The target was a DNA polymerase beta domain protein region from Fusobacteriaceae: MINLRKINLLRDKLQILYNAERVYVFGSYAWGEPTEDSDLDILVISNKFKELSLGKRIAKATDILFDLDFPVDLVVETSEEFNLSKNTRGSLESYVDSKGVVLHG

The starting binder was a 123-residue nanobody: QVQLVESGGGLAKPGGSLRLSCVATGTLSRRNFMGWYRQAPGKDRELVAEIVIGRPALYADSVKGRFTISRDDAKNAVYLQMSDLKSEDTAVYYCNINDFRYPGGRFGVDEYWGQGTRVTVSS

A model of the two together, with the target as the first chain:
Amino acid sequence: MINLRKINLLRDKLQILYNAERVYVFGSYAWGEPTEDSDLDILVISNKFKELSLGKRIAKATDILFDLDFPVDLVVETSEEFNLSKNTRGSLESYVDSKGVVLHG
Amino acid sequence: QVQLVESGGGLAKPGGSLRLSCVATGTLSRRNFMGWYRQAPGKDRELVAEIVIGRPALYADSVKGRFTISRDDAKNAVYLQMSDLKSEDTAVYYCNINDFRYPGGRFGVDEYWGQGTRVTVSS
């Protein structure tokens, strides 16, 4: 089970790594009923590594994520990518924008 | 062990179309990013397109509006529909998959590359 102390520590490491503009929690931890098997869903808004593919941006966090004792789903988008996608009805970004929990920014 | 097999390359005329296919053998996790890169002679390999379930595809500016990436998860396959082809699209195209997994409770990323399929666009 993931507690606020672990979430805040992860937030701090991610904001440093990505020089993040914003960090959200989404999914069951933000608007649902998380279980023991639930991933912590994190979306980072950052322009760092914007030249890399989405998968490779996430891979930058491998050392941070490797040492965690809980599973994390990480999404890393630029501010432009997030802002464009949030205008699409039913998109992940629209739900994150409306229902996400802001951890940083 | 995952291996990627590309197909669908070949010769095209300017304005023509090709469809590239990439099929992954073996088992991928539920969280993976599939993409296409290309490398023209004497140039660095560059991202063309990338797709993950539930998110908009990412495209290089040079191919926006002409190329479409798609995936078929039942077949572990990713496709690149190439339309309005130009001579500058001539390159070897490589399939790439980043497979994000938690084996034994620890996060890991496995990266896979295909051997490439050649696309030549000439009059």

Residues are numbered sequentially along each chain, without an antibody numbering scheme. All structures and effects on binding described here came from computation, and none was measured.

The site centred on a helical stretch of the target, from L54 to D67, and extended over the next loop to the strand carrying V72 and D73. At one end, the binder's framework residues Y37 and L47 and CDR2 residue E50 gathered around target S53. In CDR1, F33 lay on the start of the helix and R31 formed a salt bridge with target D73. CDR3 ran along the rest, with N96 and E111 engaging target K56, and F100, Y102, R106 and F107 covering the helix and the beginning of the strand.

Each candidate was built on the best design so far, the template, and compared with it.

## Candidate 1: F33M, R55I, R106P and F107R

Binder F33 rested on target L54, G55 and I58, while R55 in CDR2 only grazed target V75, E77 and L92. In CDR3, R106 lay against target F66 and hydrogen-bonded to its backbone, and F107 covered target T62 and L65. With all four replaced, predicted binding was reduced and no reliable pose emerged. Losing two aromatic rings or constraining the loop with proline could have hurt, but the effects could not be separated.

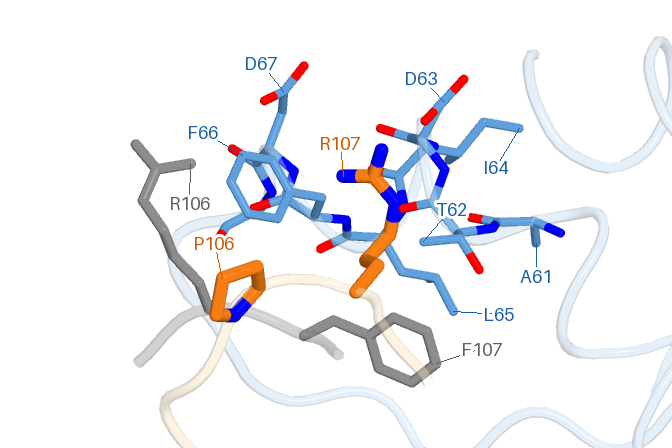
F107R and R106P near target T62, L65 and F66, overlaid on the template's pose, with old side chains gray, new ones orange and target residues blue. Each close-up shows one of several predicted models, with close polar atoms joined by dashes; the discussion ignores those that don't recur across predictions.

## Candidate 2: F33L

This substitution exchanged the CDR1 ring lying over target L54, G55 and I58 for leucine. It was predicted to diminish binding, and the nanobody could not be placed with confidence. Glycine leaves an exposed patch of helix backbone that a flat ring can cover, and a branched side chain probably fitted it less well.

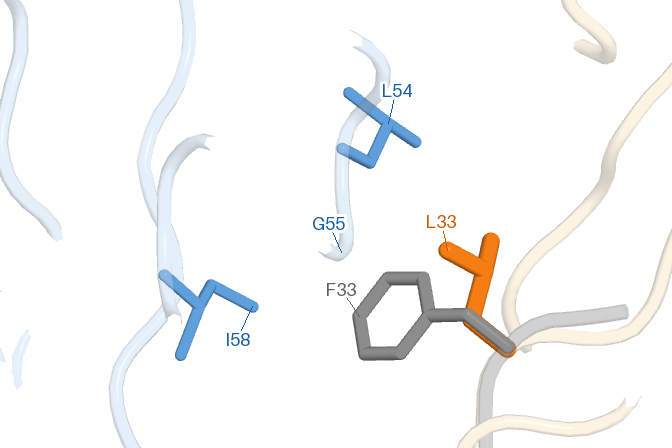
F33L beside target L54, G55 and I58.

## Candidate 3: Y102F

Y102 in CDR3 packed against target P71 and V72 and hydrogen-bonded to the V72 backbone. Removing its hydroxyl gave a candidate that was inferior by the score, with an uncertain binding mode. Since the ring remained, the hydroxyl may have been helping to secure the loop at the edge of the target strand.

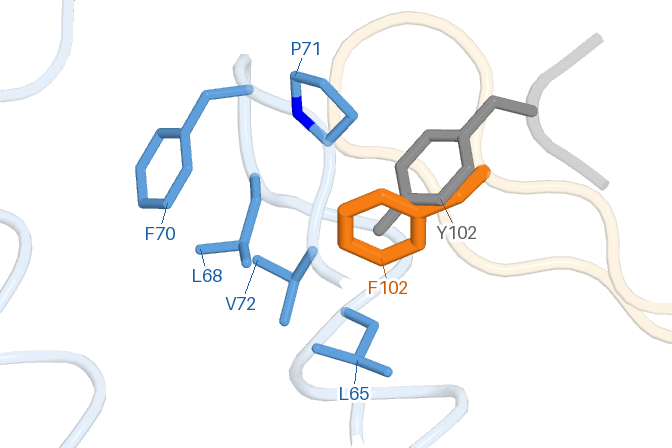
Y102F near target P71 and V72, superimposed on the template's pose.

## Candidate 4: R106K

Binder R106, which both touched target F66 and hydrogen-bonded to its backbone, became lysine. Predicted binding was improved, and this candidate became the template. K106 still lay on F66, although the hydrogen bond was absent from this model. The slimmer side chain may have fitted the end of the helix more easily while keeping the positive charge, but its contacts alone did not explain the gain.

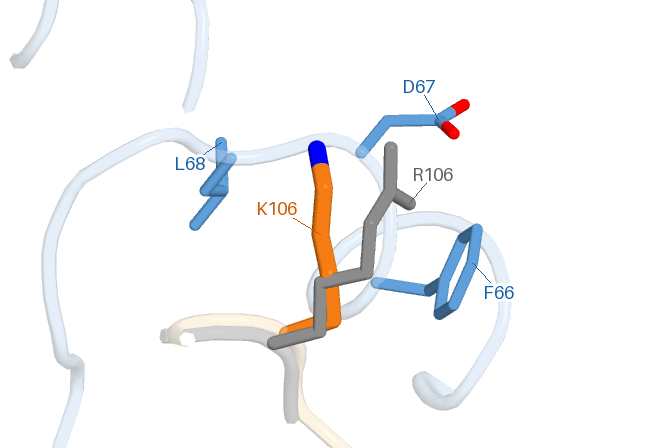
R106K next to target F66, D67 and L68.

## Candidate 5: F107A

The CDR3 ring covering target T62 and L65 was cut back to a methyl group. The modelled interface deteriorated sharply, leaving no dependable pose. Alanine presumably could not cover the nonpolar surface on this part of the helix.

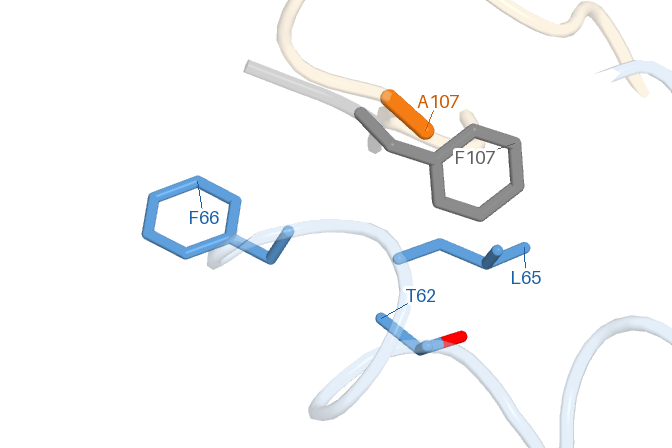
F107A facing target T62, L65 and F66.

## Candidate 6: E50Y, R55Y, Y102I and K106M

Binder E50 hydrogen-bonded to target S53 and the backbone of L54 and G55. In the current template, binder R55 formed salt bridges with target E77 and E93 and leaned on L92, while Y102 and K106 touched target P71 and F66, respectively. The four substitutions together were predicted to be very harmful, and no convincing complex formed. Three charged side chains had gone at once, so lost polar contacts were a plausible cause, though no single substitution could be blamed.

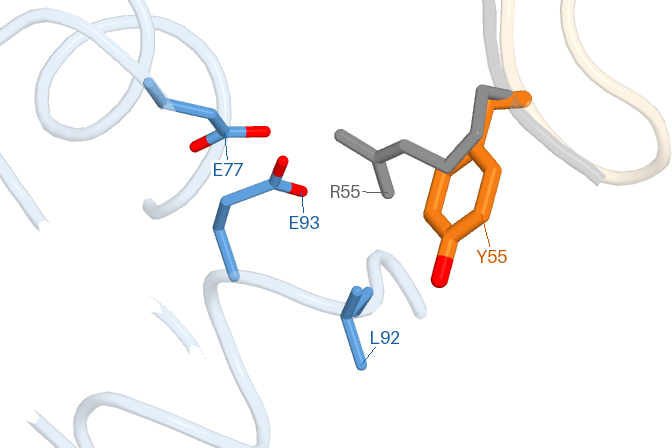
R55Y near target E77, L92 and E93, shown in the template's pose.

## Candidate 7: F33I

Isoleucine replaced the binder's phenylalanine over target L54, G55 and I58. Predicted binding was greatly reduced, and the placement became unreliable. Taken with the leucine result, this suggested that hydrophobicity alone was insufficient and that the patch suited a broad, flat side chain.

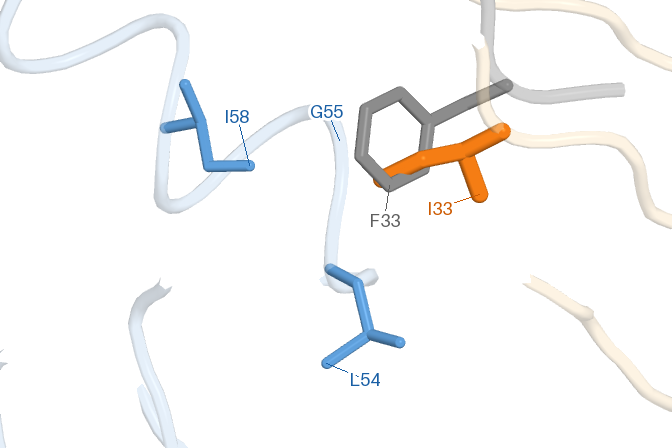
F33I alongside target L54, G55 and I58.

## Candidate 8: K106G

This substitution removed the binder side chain that rested against target F66. The candidate was far inferior by the score and had no well-defined pose. Glycine offered neither the charge nor the long aliphatic stem shared by arginine and lysine, and it may also have loosened CDR3.

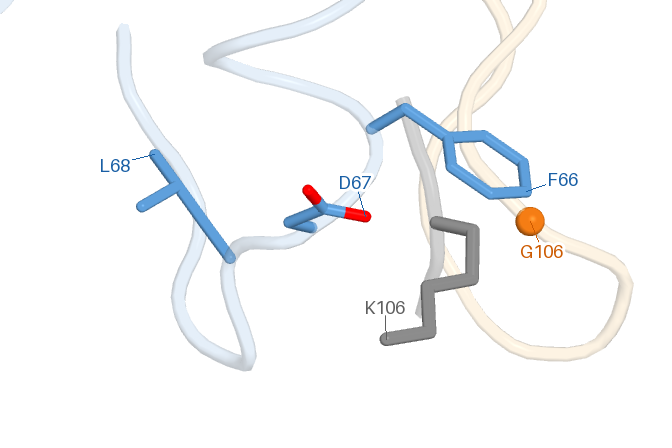
K106G near target F66, D67 and L68.

## Candidate 9: L58N

Binder L58 in CDR2, which only brushed target S53, L54 and E81, was changed to asparagine. This was predicted to diminish binding severely, and the docking was uncertain. Such light contacts did not account for so large an effect, although leucine may have sheltered target L54 or supported its own loop.

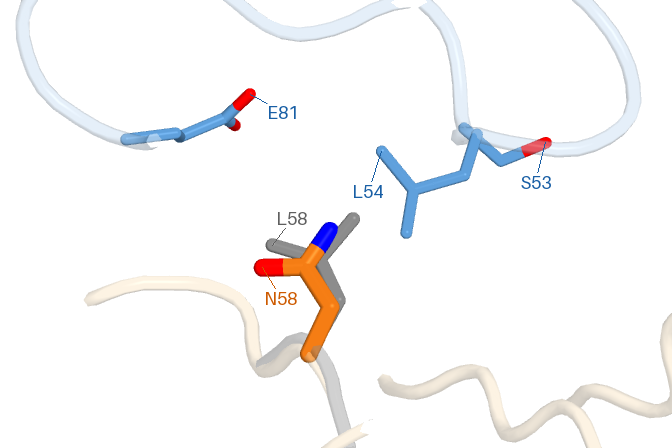
L58N near target S53, L54 and E81, laid over the template's pose.

## Candidate 10: L58F, Y102F, G105S and K106G

Binder L58 skimmed target S53, L54 and E81, and G105 made only glancing contact with target L68. Y102 sat on target P71, and K106 on target F66. With these four changed, the modelled interface deteriorated badly and no pose could be trusted. Y102F and K106G had each been unfavorable alone, so little could be learned about the other two.

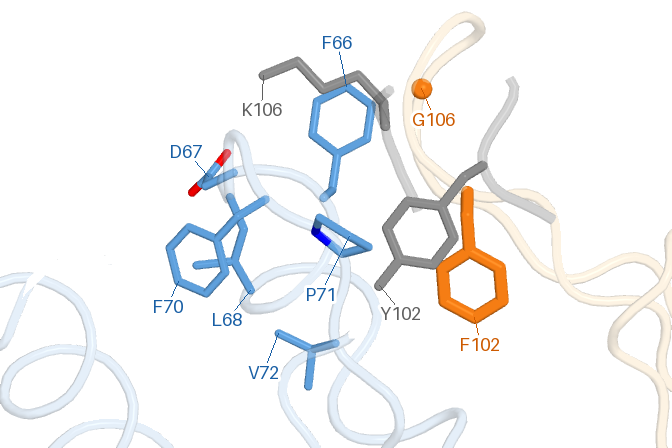
Y102F and K106G around target F66, P71 and V72.

## Candidate 11: F107I

The binder's ring on target T62 and L65 gave way to isoleucine. Predicted binding was strongly reduced, with no settled orientation for the nanobody. Isoleucine kept the nonpolar character, so the reach and flat face of phenylalanine probably mattered too.

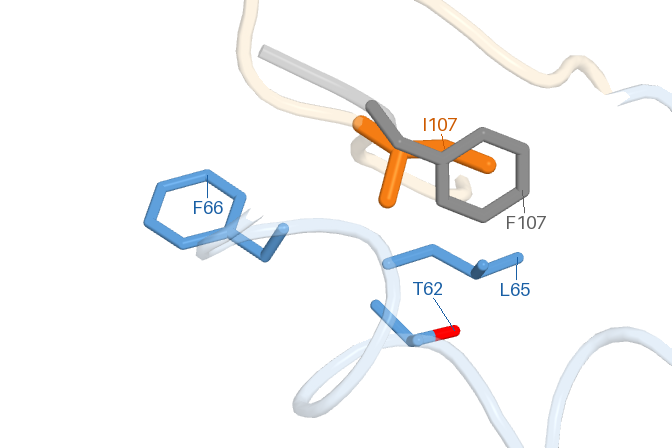
F107I against target T62, L65 and F66.

## Candidate 12: P56A, N98Q, Y102N and E111D

Binder P56 in CDR2 had no persistent contact with the target. In CDR3, N98 lightly touched target K56, E111 formed a salt bridge with the same lysine, and Y102 lay on target P71. The combination proved far inferior by the score and yielded no credible pose. Shortening the acidic side chain could have strained the salt bridge, and asparagine lacked a ring to stack on proline, but neither idea was tested alone.

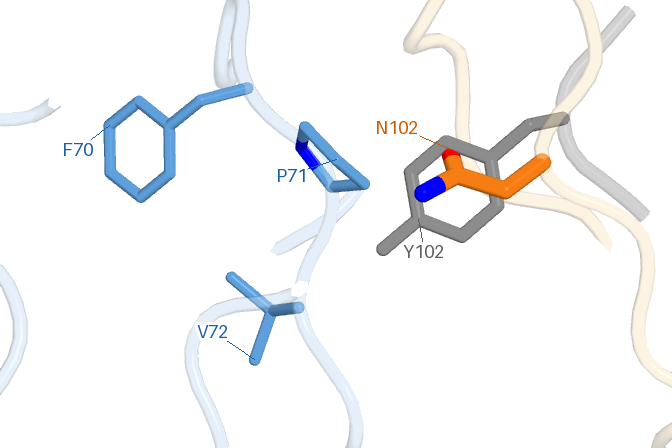
Y102N beside target F70, P71 and V72.

## Candidate 13: Y102F

The hydroxyl of binder Y102 was removed again, now on the template carrying K106, where the tyrosine packed on target P71. The substitution was predicted to be very harmful, and the pose was again unresolved. This template had not shown the hydrogen bond to target V72, so its contacts did not explain the loss. Still, tyrosine had now been preferred to phenylalanine in two backgrounds.

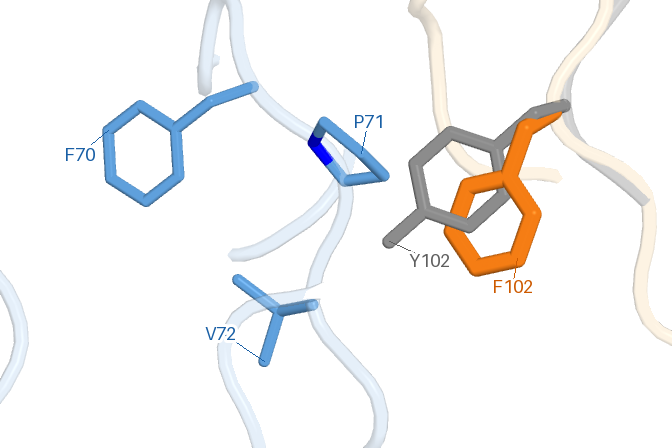
Y102F by target F70, P71 and V72, placed in the template's pose.

## Candidate 14: E50Q, R55S, Y102F and G105N

Binder E50 held target S53 and the backbone of L54 and G55, while binder R55 paired with target E77 and E93. Y102 touched target P71, and G105 just reached target L68. Predicted binding was much reduced after the four substitutions, with no reliable arrangement of the chains. A carboxylate suits the free backbone NH groups at the start of a helix, so neutral glutamine may have served less well. However, Y102F alone had already produced a large loss.

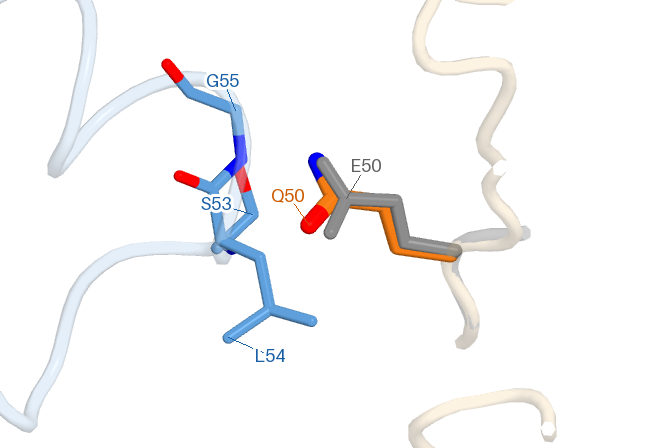
E50Q at target S53, L54 and G55, overlaid on the template's pose.

## Candidate 15: F107Q

Glutamine took the place of binder F107 over target T62 and L65. The modelled interface deteriorated markedly, and the complex was poorly determined. A flexible polar side chain had now fared like the small and branched ones, consistent with a preference for an aromatic ring here.

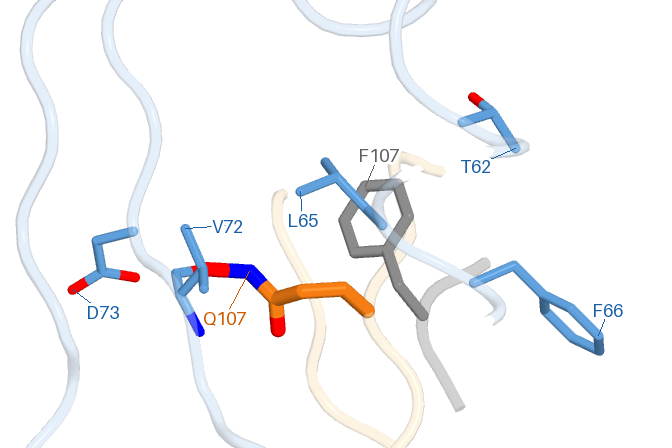
F107Q near target T62, L65 and F66.

## Candidate 16: N98L

Binder N98, at the fringe of target K56, became leucine. This was predicted to boost binding greatly, and the candidate became the new template. L98 packed on target G55 and K56, while the hydrogen bond from binder N96 to K56 and the contact of Y102 with target P71 dropped out. Lysine has a long hydrocarbon stem beneath its charge, and covering that stem and the adjacent glycine apparently outweighed those losses.

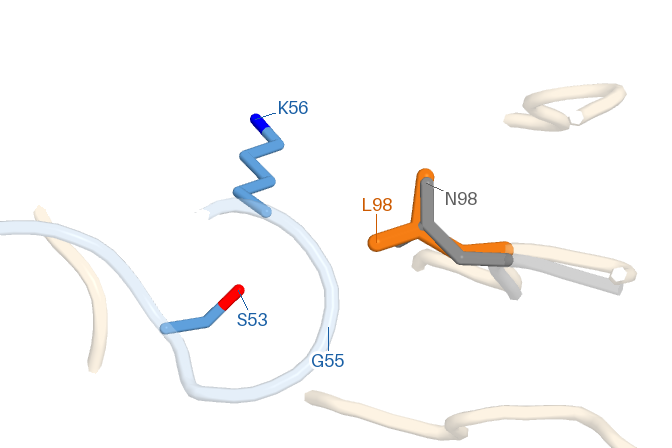
N98L beside target S53, G55 and K56.

## Candidate 17: F33Y, I53T, G108V and V109L

Binder F33 covered target L54, G55 and I58, and V109 in CDR3 touched target A59. Neither I53 in CDR2 nor G108 in CDR3 contacted the target consistently. Together the substitutions were predicted to be helpful, and all four passed into the template.

Y33 and L109 kept their predecessors' partners, while T53 and V108 still made no lasting contact. Elsewhere, binder Y102 regained target P71, and F107 took over from K106 in packing on target F66. The larger side chains at 108 and 109 may have reseated CDR3, but no single substitution could be credited. Tyrosine did preserve the flat ring at 33.

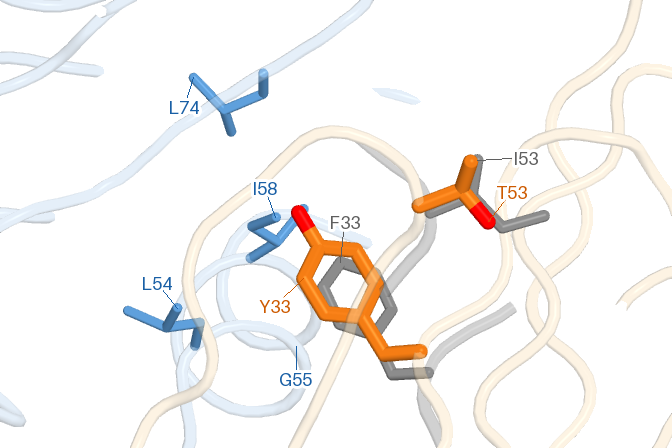
F33Y and I53T with target L54, G55, I58 and L74.

## Candidate 18: L58N

Asparagine was tried again at binder position 58, where the leucine now packed on target L54. Predicted binding was reduced. A pose was retained this time, and N58 only grazed L54. The shorter polar side chain seemed to give up a useful contact between two leucines, in keeping with its earlier result.

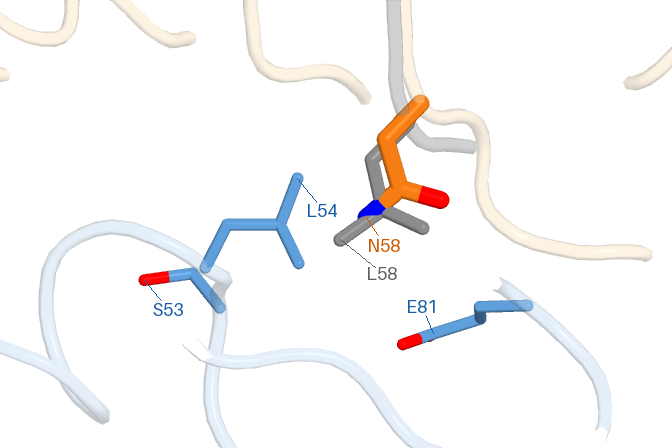
L58N next to target S53, L54 and E81.

## Candidate 19: F100L

Binder F100 in CDR3, which spanned target G55 and I58, was replaced by leucine. The candidate was inferior by the score. L100 kept I58 but lost G55, and packing on target F66 passed from binder F107 back to K106. As at position 33, a ring appeared to cover the glycine patch better than leucine did.

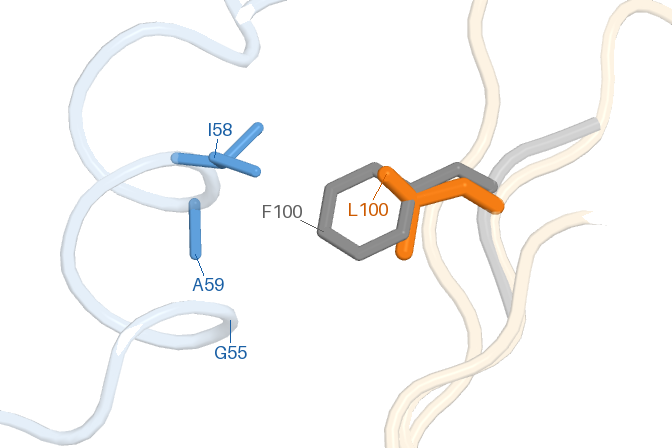
F100L over target G55, I58 and A59.

## The resulting design

The best design was candidate 17, carrying F33Y, I53T, N98L, R106K, G108V and V109L. Its predicted binding was far better than that of the starting nanobody, and its interface was modelled with confidence.

Its sequence was: QVQLVESGGGLAKPGGSLRLSCVATGTLSRRNYMGWYRQAPGKDRELVAEIVTGRPALYADSVKGRFTISRDDAKNAVYLQMSDLKSEDTAVYYCNILDFRYPGGKFVLDEYWGQGTRVTVSS

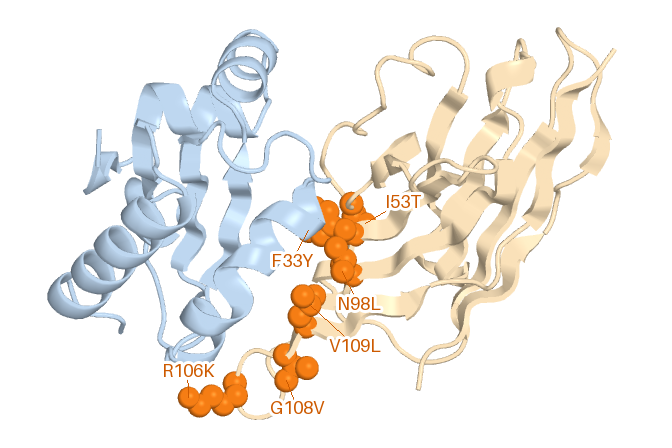
The whole final complex, with the target pale blue, the binder pale orange and side chains that differ from the start as orange spheres.

## What the target wants from a binder

The predictions favored close nonpolar coverage of the target helix. Around target G55 and I58, that meant aromatic rings at binder positions 33 and 100, with leucine at 98 covering G55 and K56. Binder L58 covered target L54, L109 met target A59, and F107 spread over target T62, L65 and F66. The clearest single gain came from making the marginal polar contact at 98 a hydrophobic one.

Further along, the predictions favored tyrosine at binder position 102 and lysine at 106, which in the final model hydrogen-bonded to the backbone of target V72 and F66, respectively. Polar anchors surrounded this core: binder Y37 and E50 at target S53, binder R31 with target D39 and D73, binder R55 with target E77 and E93, and binder E111 with target K56. These were never changed singly, so the case for keeping them rested mainly on their modelled contacts.

The changes to avoid, according to the predictions, were non-aromatic side chains at binder positions 33, 100 and 107, loss of the hydroxyl at 102, glycine at 106 and asparagine at 58.